# Substitutions in a minibinder against a Victivallis vadensis thioredoxin family protein

The target is a thioredoxin family protein from Victivallis vadensis.

Target sequence: MKKYLTMMMFGALLTVFGLSAGALDKAWFTDYKKAEAVAKEKKLPILALFTGSDWCPYCIKLEKEVLKTPAFKKATDGKFVLLYLDFPRKKELPAALARQNKELYGKYGVQGYPTTVILNADGKVLGRIGGYAPAKAWFKQLDDIVKAK

Starting binder: EDDDEKRLYVNVKTEKGKVRFVVEVEKEDDDNYTFWVMAIITNDDDEEAAFFFKFYNPKDARRKYKVFRFGDIEFRIYIDDKGDLHIEIEDLD

Computed backbone of the complex, before any changes:
């Protein structure tokens, strides 16, 4: 009786929350200074995603079709520090985090959602991917930024 | 009321596909407006690319435009000095 109830609650919880971008973002930093410190230590660029996780339909589509795929993991593991910069409308971020995200949005001249900004470890912009695109096109844009250095 | 009537739909068909815009206008104060734009490019293979962005009105800006491209379709969108929204769509090559 207790075993079935625990497993059912755990399974249901994982189904509801484990598929959300937030629950799978353990590999993503949310704090810029921490991401920058790791990027400098490992000499890696930062892949910064500006997104509207709970209101932006094409942001959600990008997560499903690109960011949550084995192809994305292969393309980014050991090659980028991942930084997740969310602008939710149906929940509140801690005030310091919301302020950080707004400041970075302005600092990097972000113009809309979703936007991916590739930074070097010193915070210089190496390139941008504006908007949603199908996975093949999105990865081509990323490759083009990497080849340009 | 007037809060749900500020939506403009623009659909343009080209030889290379189509572009769809949904534009919402939000009044900030006196003559200051924010334009929220969802732009969707659909190519001949029914693949979609999209960008959700905003413009602040001309009081802020020299003419700053946004460019978005998917496949052989590109658009430019900007707000002129009079506050009019301009959309330019081009089939590439």
């Amino acid at each position: 009786m207790k075993k079935y109830l625990t497993m059912m609650m755990f399974g249901a919880l994982l189904t509801v929350f484990g598929l959300s971008a937030g629950a799978l973002d353990k590999a993503w930093f949310t704090d810029y200074k921490k991401a920058e410190a790791v990027a400098k230590e490992k000499k890696l660029p930062i892949l910064a995603l500006f997104t509207g996780s709970d209101w932006c339909p094409y942001c959600i589509k990008l997560e499903k079709e690109v960011l949550k795929t084995p192809a994305f993991k292969k393309a980014t593991d050991g090659k980028f520090v991942l930084l997740y910069l969310d602008f939710p409308r149906k929940k509140e971020l801690p005030a310091a985090l919301a302020r950080q995200n707004k400041e970075l949005y302005g600092k990097y001249g972000v113009q809309g959602y979703p936007t991916t900004v590739i930074l070097n470890a010193d915070g210089k912009v190496l390139g941008r991917i504006g908007g949603y695109a199908p996975a093949k096109a999105w990865f081509k844009q990323l490759d083009d930024i990497v080849k340009a250095k | 009321e007037d809060d749900d009537e500020k939506r403009l739909y623009v659909n343009v068909k080209t030889e290379k596909g189509k572009v769809r815009f949904v534009v919402e206008v939000e009044k900030e104060d006196d003559d200051n407006y924010t334009f929220w734009v969802m732009a969707i490019i659909t190519n001949d293979d029914d693949e979609e690319a999209a960008f959700f962005f905003k413009f602040y009105n001309p009081k802020d800006a020299r003419r700053k435009y946004k460019v978005f491209r998917f496949g052989d379709i590109e658009f430019r969108i900007y707000i002129d000095d009079k506050g009019d929204l301009h959309i330019e769509i081009e089939d590439l090559d």

All structures and substitution effects here are inferred from a prediction model, not measured.

## Step 1

The binder gets alanine in place of Glu48 and glycine in place of both Ala50 and Phe53. Glu48 hydrogen-bonds to target Tyr58, Ala50 touches that ring and pairs backbones with target Tyr132, and Phe53 grazes target Gln111 and Gly112.

Predicted binding is far weaker than for the starting design, our first reference. No reliable pose emerges. Two new glycines may loosen this binder strand.

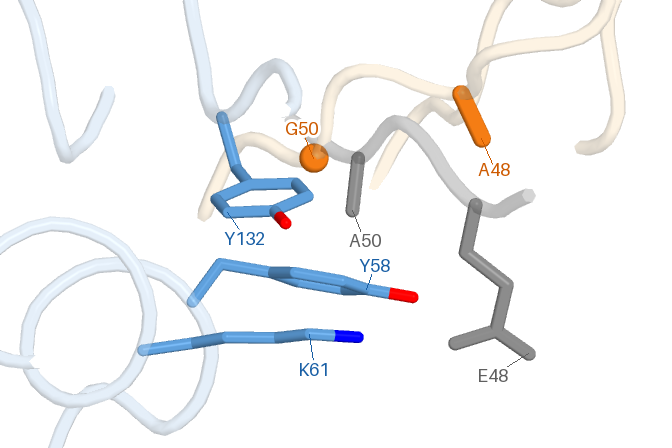
Gly50 and Ala48 near target Tyr58 and Tyr132, with old side chains gray, new ones orange and target residues blue. The close-ups each come from a single predicted structure, whose polar contacts are dashed; the text counts only contacts that most of the models share.

## Step 2

Phenylalanine goes in place of Ile40, leucine in place of Phe51, and arginine in place of the peripheral Phe53. Ile40 rests against target Tyr58, while Phe51 covers target Gln111 to Tyr113, Gly130 and Gly131.

The modelled interface deteriorates sharply, leaving the binder's placement uncertain. Leucine may cover the glycine-rich patch poorly, but no substitution is isolated.

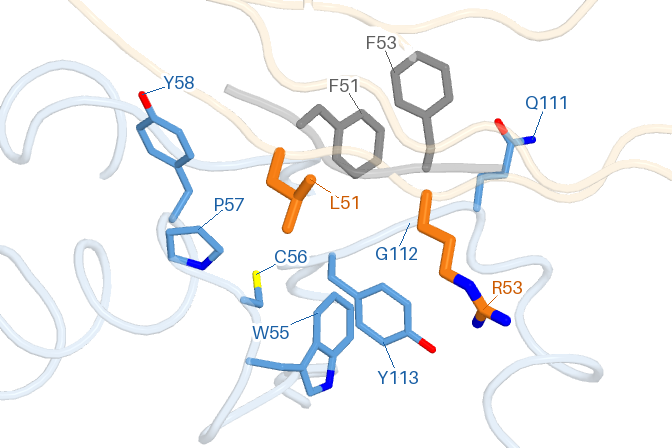
Leu51 and Arg53 with target Tyr58, Gln111, Gly112 and Tyr113.

## Step 3

Next come arginine in place of Glu48, leucine in place of Phe51 and asparagine in place of Phe52. The first two touch the target as above; Phe52 contacts target Trp55 and pairs backbones with target Tyr113.

This variant is predicted to bind much worse. No dependable pose is found, possibly because two neighboring hydrophobic rings disappear together.

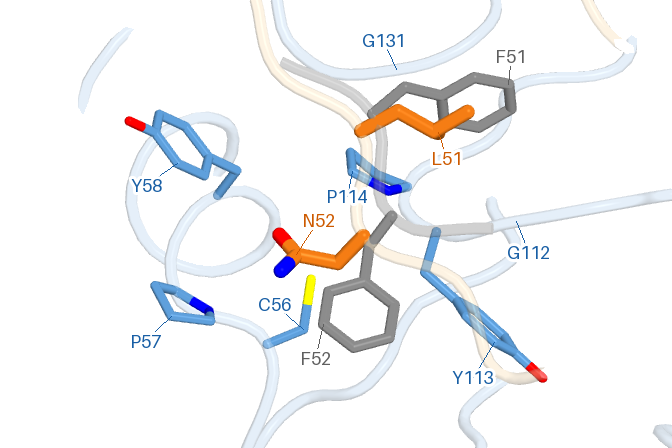
Leu51 and Asn52 with target Pro57, Tyr113 and Gly131.

## Step 4

This step puts methionine in place of Glu48 and tyrosine in place of Ala50, both beside target Tyr58, plus glutamine in place of Lys66, which hydrogen-bonds to the backbone of target Gln111.

The calculation strongly disfavors the set and settles on no clear pose. Tyrosine may be too bulky where the two backbones meet.

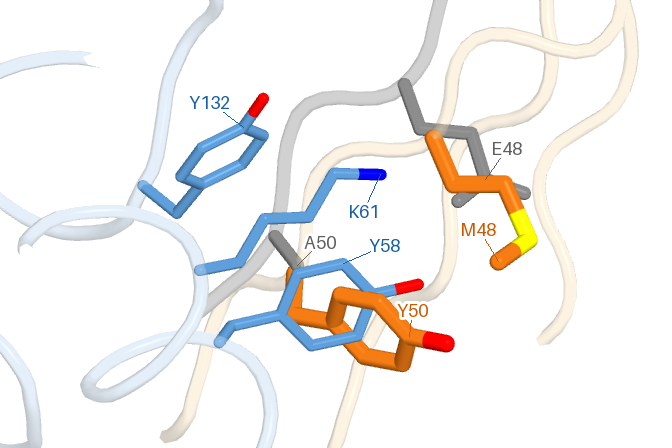
Tyr50 and Met48 near target Tyr58 and Tyr132.

## Step 5

The binder takes phenylalanine in place of Glu47, glycine in place of Ala49 and tryptophan in place of Phe52. The old residues respectively brush target Pro134, touch target Ala133 and lean on target Trp55.

The result is far inferior by the score, with no trustworthy pose. Crowding at position 52 is one possible cause.

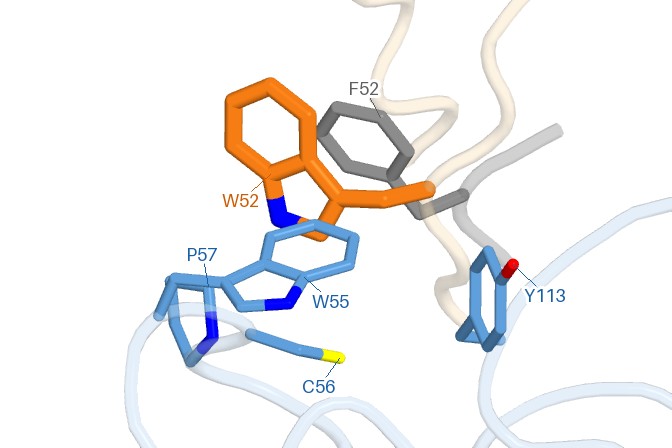
Trp52 near target Trp55 and Tyr113.

## Step 6

The only substitution is valine in place of Phe52, the neighbor of target Trp55 and Tyr113.

Predicted binding is stronger, and this becomes the reference. Valine keeps both contacts as the pose shifts. Binder Glu26 gains a salt bridge to target Arg89 and binder Lys54 reaches target Tyr113, although binder Lys66 loses its hydrogen bond. A compact, strand-favoring side chain probably lets the binder seat better.

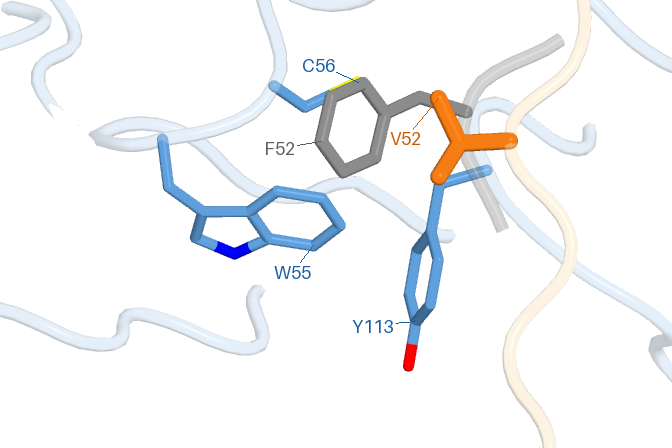
Val52 with target Trp55, Cys56 and Tyr113.

## Step 7

Here we have tryptophan in place of Glu26, glutamate in place of Trp36 and threonine in place of Phe51. Glu26 pairs with target Arg89, Trp36 lies against target Trp55, and Phe51 spans the glycine-rich patch.

The modelled interface deteriorates. Trp26 hardly reaches Arg89, Glu36 takes over the salt bridge, and Thr51 hydrogen-bonds to the backbone of target Tyr113. These polar contacts apparently cannot replace the lost aromatic packing.

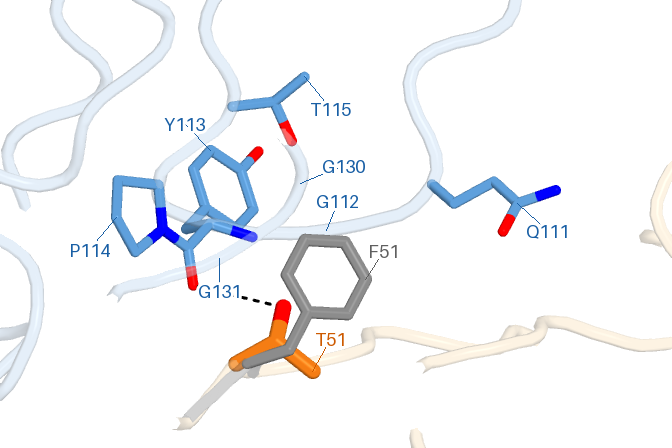
Thr51 with target Gly112, Tyr113 and Gly131.

## Step 8

Glutamate goes in place of Lys6, leucine in place of Trp36 and tryptophan in place of Glu48. Lys6 has no lasting target contact, Trp36 touches target Trp55, and Glu48 bonds to target Tyr58.

The binder is predicted to bind worse. Leu36 still meets Trp55, and Trp48 contacts target Tyr58, Tyr132 and Pro134. However, the pose moves and binder Met38, Ala49 and Lys54 lose their previous partners, so the added bulk may displace useful packing.

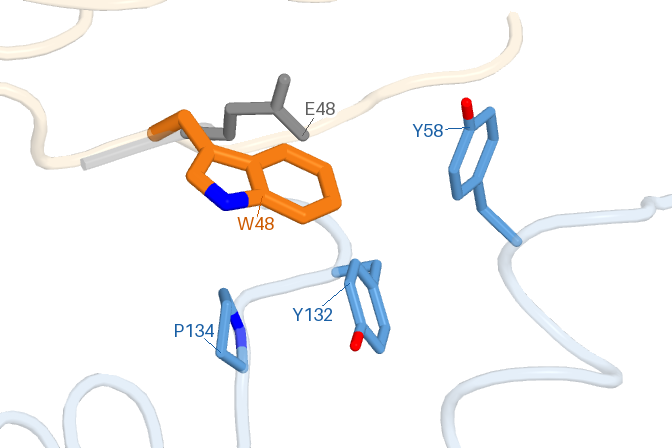
Trp48 with target Tyr58, Tyr132 and Pro134.

## Step 9

This step tries threonine in place of Ile40, which lies against target Tyr58.

Predicted binding is weaker. Threonine only skims the ring, and in the shifted pose binder Phe68 leaves target Gly130. The smaller side chain seems to give up packing with nothing in return.

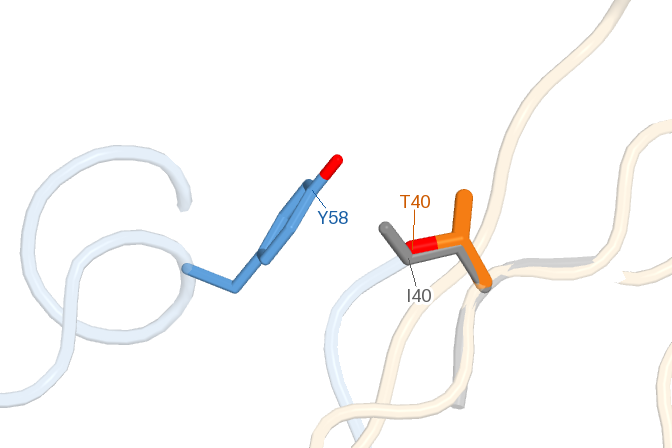
Thr40 beside target Tyr58.

## Step 10

The substitutions are glycine in place of Ala50, tyrosine in place of Phe51 and isoleucine in place of Val67. Ala50 touches target Tyr58 and Tyr132, Phe51 covers the glycine-rich patch, and the backbone of Val67 bonds to target Gln111.

The calculation favors this set, making it the reference. Gly50 gives up Tyr58, but both it and Ile67 keep their backbone bonds. Tyr51 retains the ring contacts, adds target Pro114, and hydrogen-bonds to target Thr115 and the Gly112 backbone. Its hydroxyl is a plausible contributor, though the credit cannot be divided.

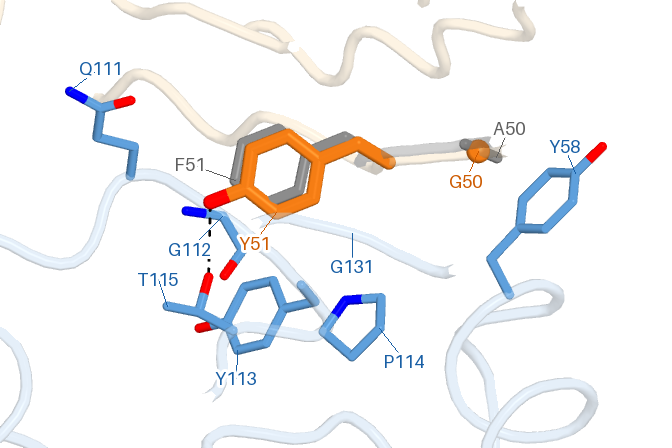
Tyr51 and Gly50 with target Tyr58, Gly112 and Thr115.

## Step 11

Serine goes in place of Glu1, threonine in place of Trp36 and proline in place of Lys54. Glu1 makes no consistent contact, Trp36 touches target Trp55 and Arg89, and Lys54 touches target Tyr113.

The variant is inferior by the score. Pro54 keeps Tyr113, but Thr36 loses Trp55 and scarcely reaches Arg89, while binder Tyr51 sheds several contacts. Removing the large indole is a likely cost.

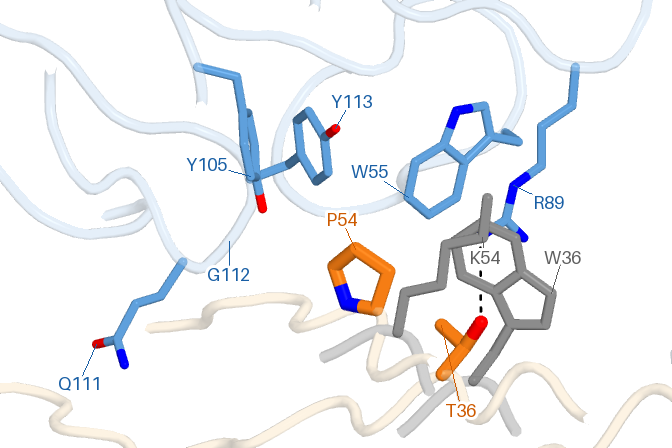
Pro54 and Thr36 with target Trp55, Arg89 and Tyr113.

## Step 12

The binder receives lysine in place of Arg20, valine in place of Ala39 and methionine in place of Ala49. Only Ala49 steadily touches the target, at Ala133.

Predicted binding is about the same, and the reference stays. Met49 also meets Ala133, so its extra length seems to add little. Binder Tyr51 loses its bond to target Gly112, suggesting that this bond is dispensable.

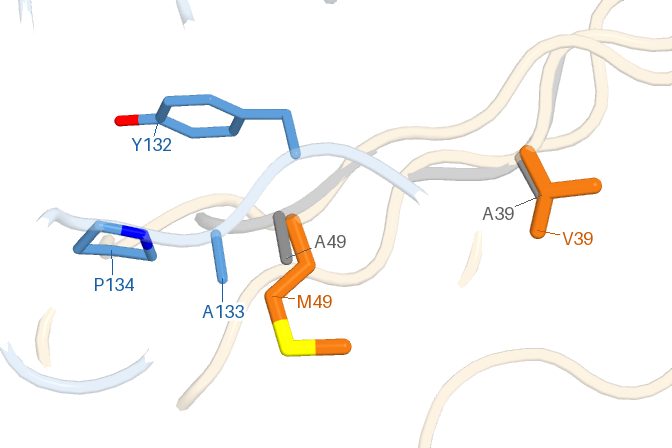
Met49 and Val39 with target Tyr132, Ala133 and Pro134.

## Step 13

Now we test glutamine in place of Tyr51, which covers target Gln111 to Pro114, Gly130 and Gly131 and bonds to Gly112 and Thr115.

The modelled interface deteriorates. Gln51 hydrogen-bonds to target Thr115 and the Pro114 backbone, but loses the Gly112 bond and the packing on Gln111 and Pro114. In this pose the ring's broader coverage probably matters.

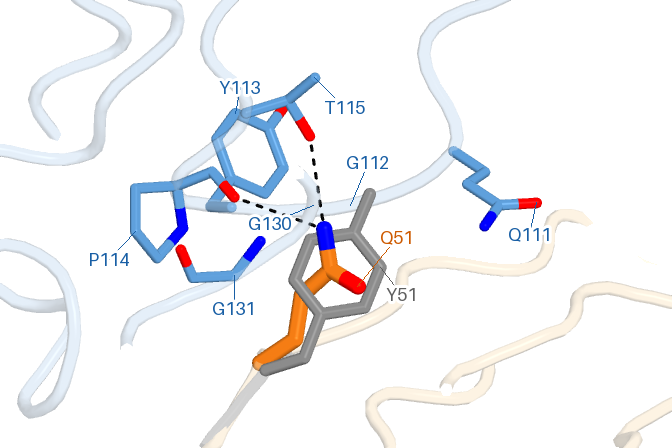
Gln51 with target Gly112, Pro114 and Thr115.

## Step 14

This step combines threonine in place of Ile40, proline in place of Lys54 and asparagine in place of Asp93. Ile40 touches target Tyr58, Lys54 touches target Tyr113, and Asp93 has no regular partner.

The design is predicted to bind better and becomes the reference. Unlike in step 9, Thr40 both packs against Tyr58 and hydrogen-bonds to it, while binder Glu48 loses that bond. Pro54 keeps Tyr113, binder Met38 gains target Pro57, and binder Lys66 regains its bond to target Gln111. Binder Tyr51 lets go of target Gly112's backbone and Pro114. Threonine's value apparently depends on its surroundings, though the other substitutions could account for the gain.

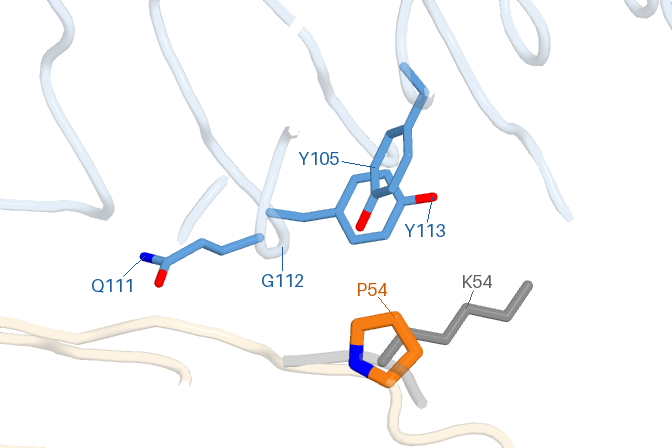
Pro54 with target Gln111, Gly112 and Tyr113.

## Step 15

Again we put glutamine in place of Tyr51, which now contacts target Gly112, Tyr113, Gly130 and Gly131 and bonds to Thr115.

Predicted binding is essentially unchanged, so tyrosine stays. Glutamine reproduces those contacts and adds a bond to the backbone of target Pro114. Tyrosine has already lost the extra contacts it held going into step 13, which may explain the different outcome.

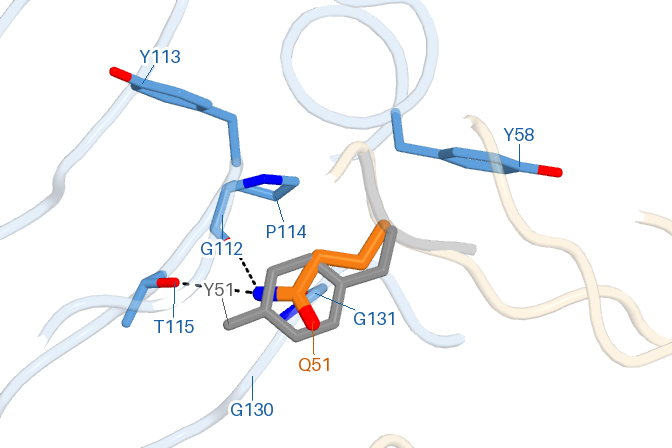
Gln51 with target Tyr113, Pro114 and Thr115.

## Step 16

The substitution is isoleucine in place of Met38, which lies against target Pro57 and Tyr58.

Predicted binding is weaker. Ile38 touches only Tyr58; binder Val52 picks up Pro57, but binder Phe68 loses target Gly130. Methionine's longer, flexible chain probably spans this ridge better.

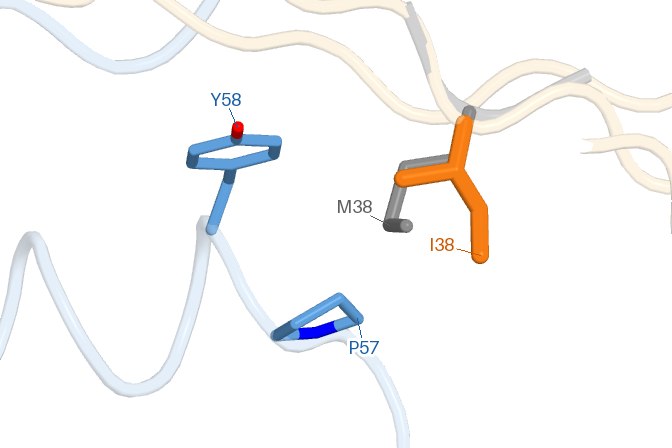
Ile38 with target Pro57 and Tyr58.

## What the predictions favor

The best design comes from step 14 and carries Thr40, Gly50, Tyr51, Val52, Pro54, Ile67 and Asn93. It is predicted to bind far better than the starting design, with a confidently modelled interface.

Final binder: EDDDEKRLYVNVKTEKGKVRFVVEVEKEDDDNYTFWVMATITNDDDEEAGYVFPFYNPKDARRKYKIFRFGDIEFRIYIDDKGDLHIEIEDLN

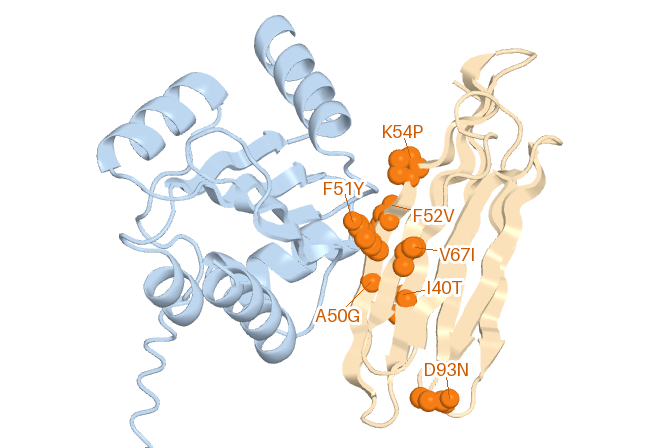
The final complex, with the target pale blue, the binder pale orange and substituted side chains as orange spheres.

The predictions favor a binder strand whose positions 50 and 52 pair backbones with target Tyr132 and Tyr113. Position 50 is best kept small, and 52 suits a compact hydrophobe. Between them, 51 should cover the target's glycine-rich patch and bond to Thr115; tyrosine does this, and glutamine matches it in only one background.

Around that strand, the preferred binder has Trp36 against target Trp55 and Arg89, a long Met38 across target Pro57 and Tyr58, and Thr40 provided it can bond to Tyr58. Binder Lys66 and Ile67 hold target Gln111, while Phe68 and Phe70 cover target Gly130 and Pro134.

Avoid shortening Met38. Be wary too of replacing Trp36, adding bulk at 48, 50 or 52, or using leucine or threonine at 51, although these are disfavored only in combination with other substitutions.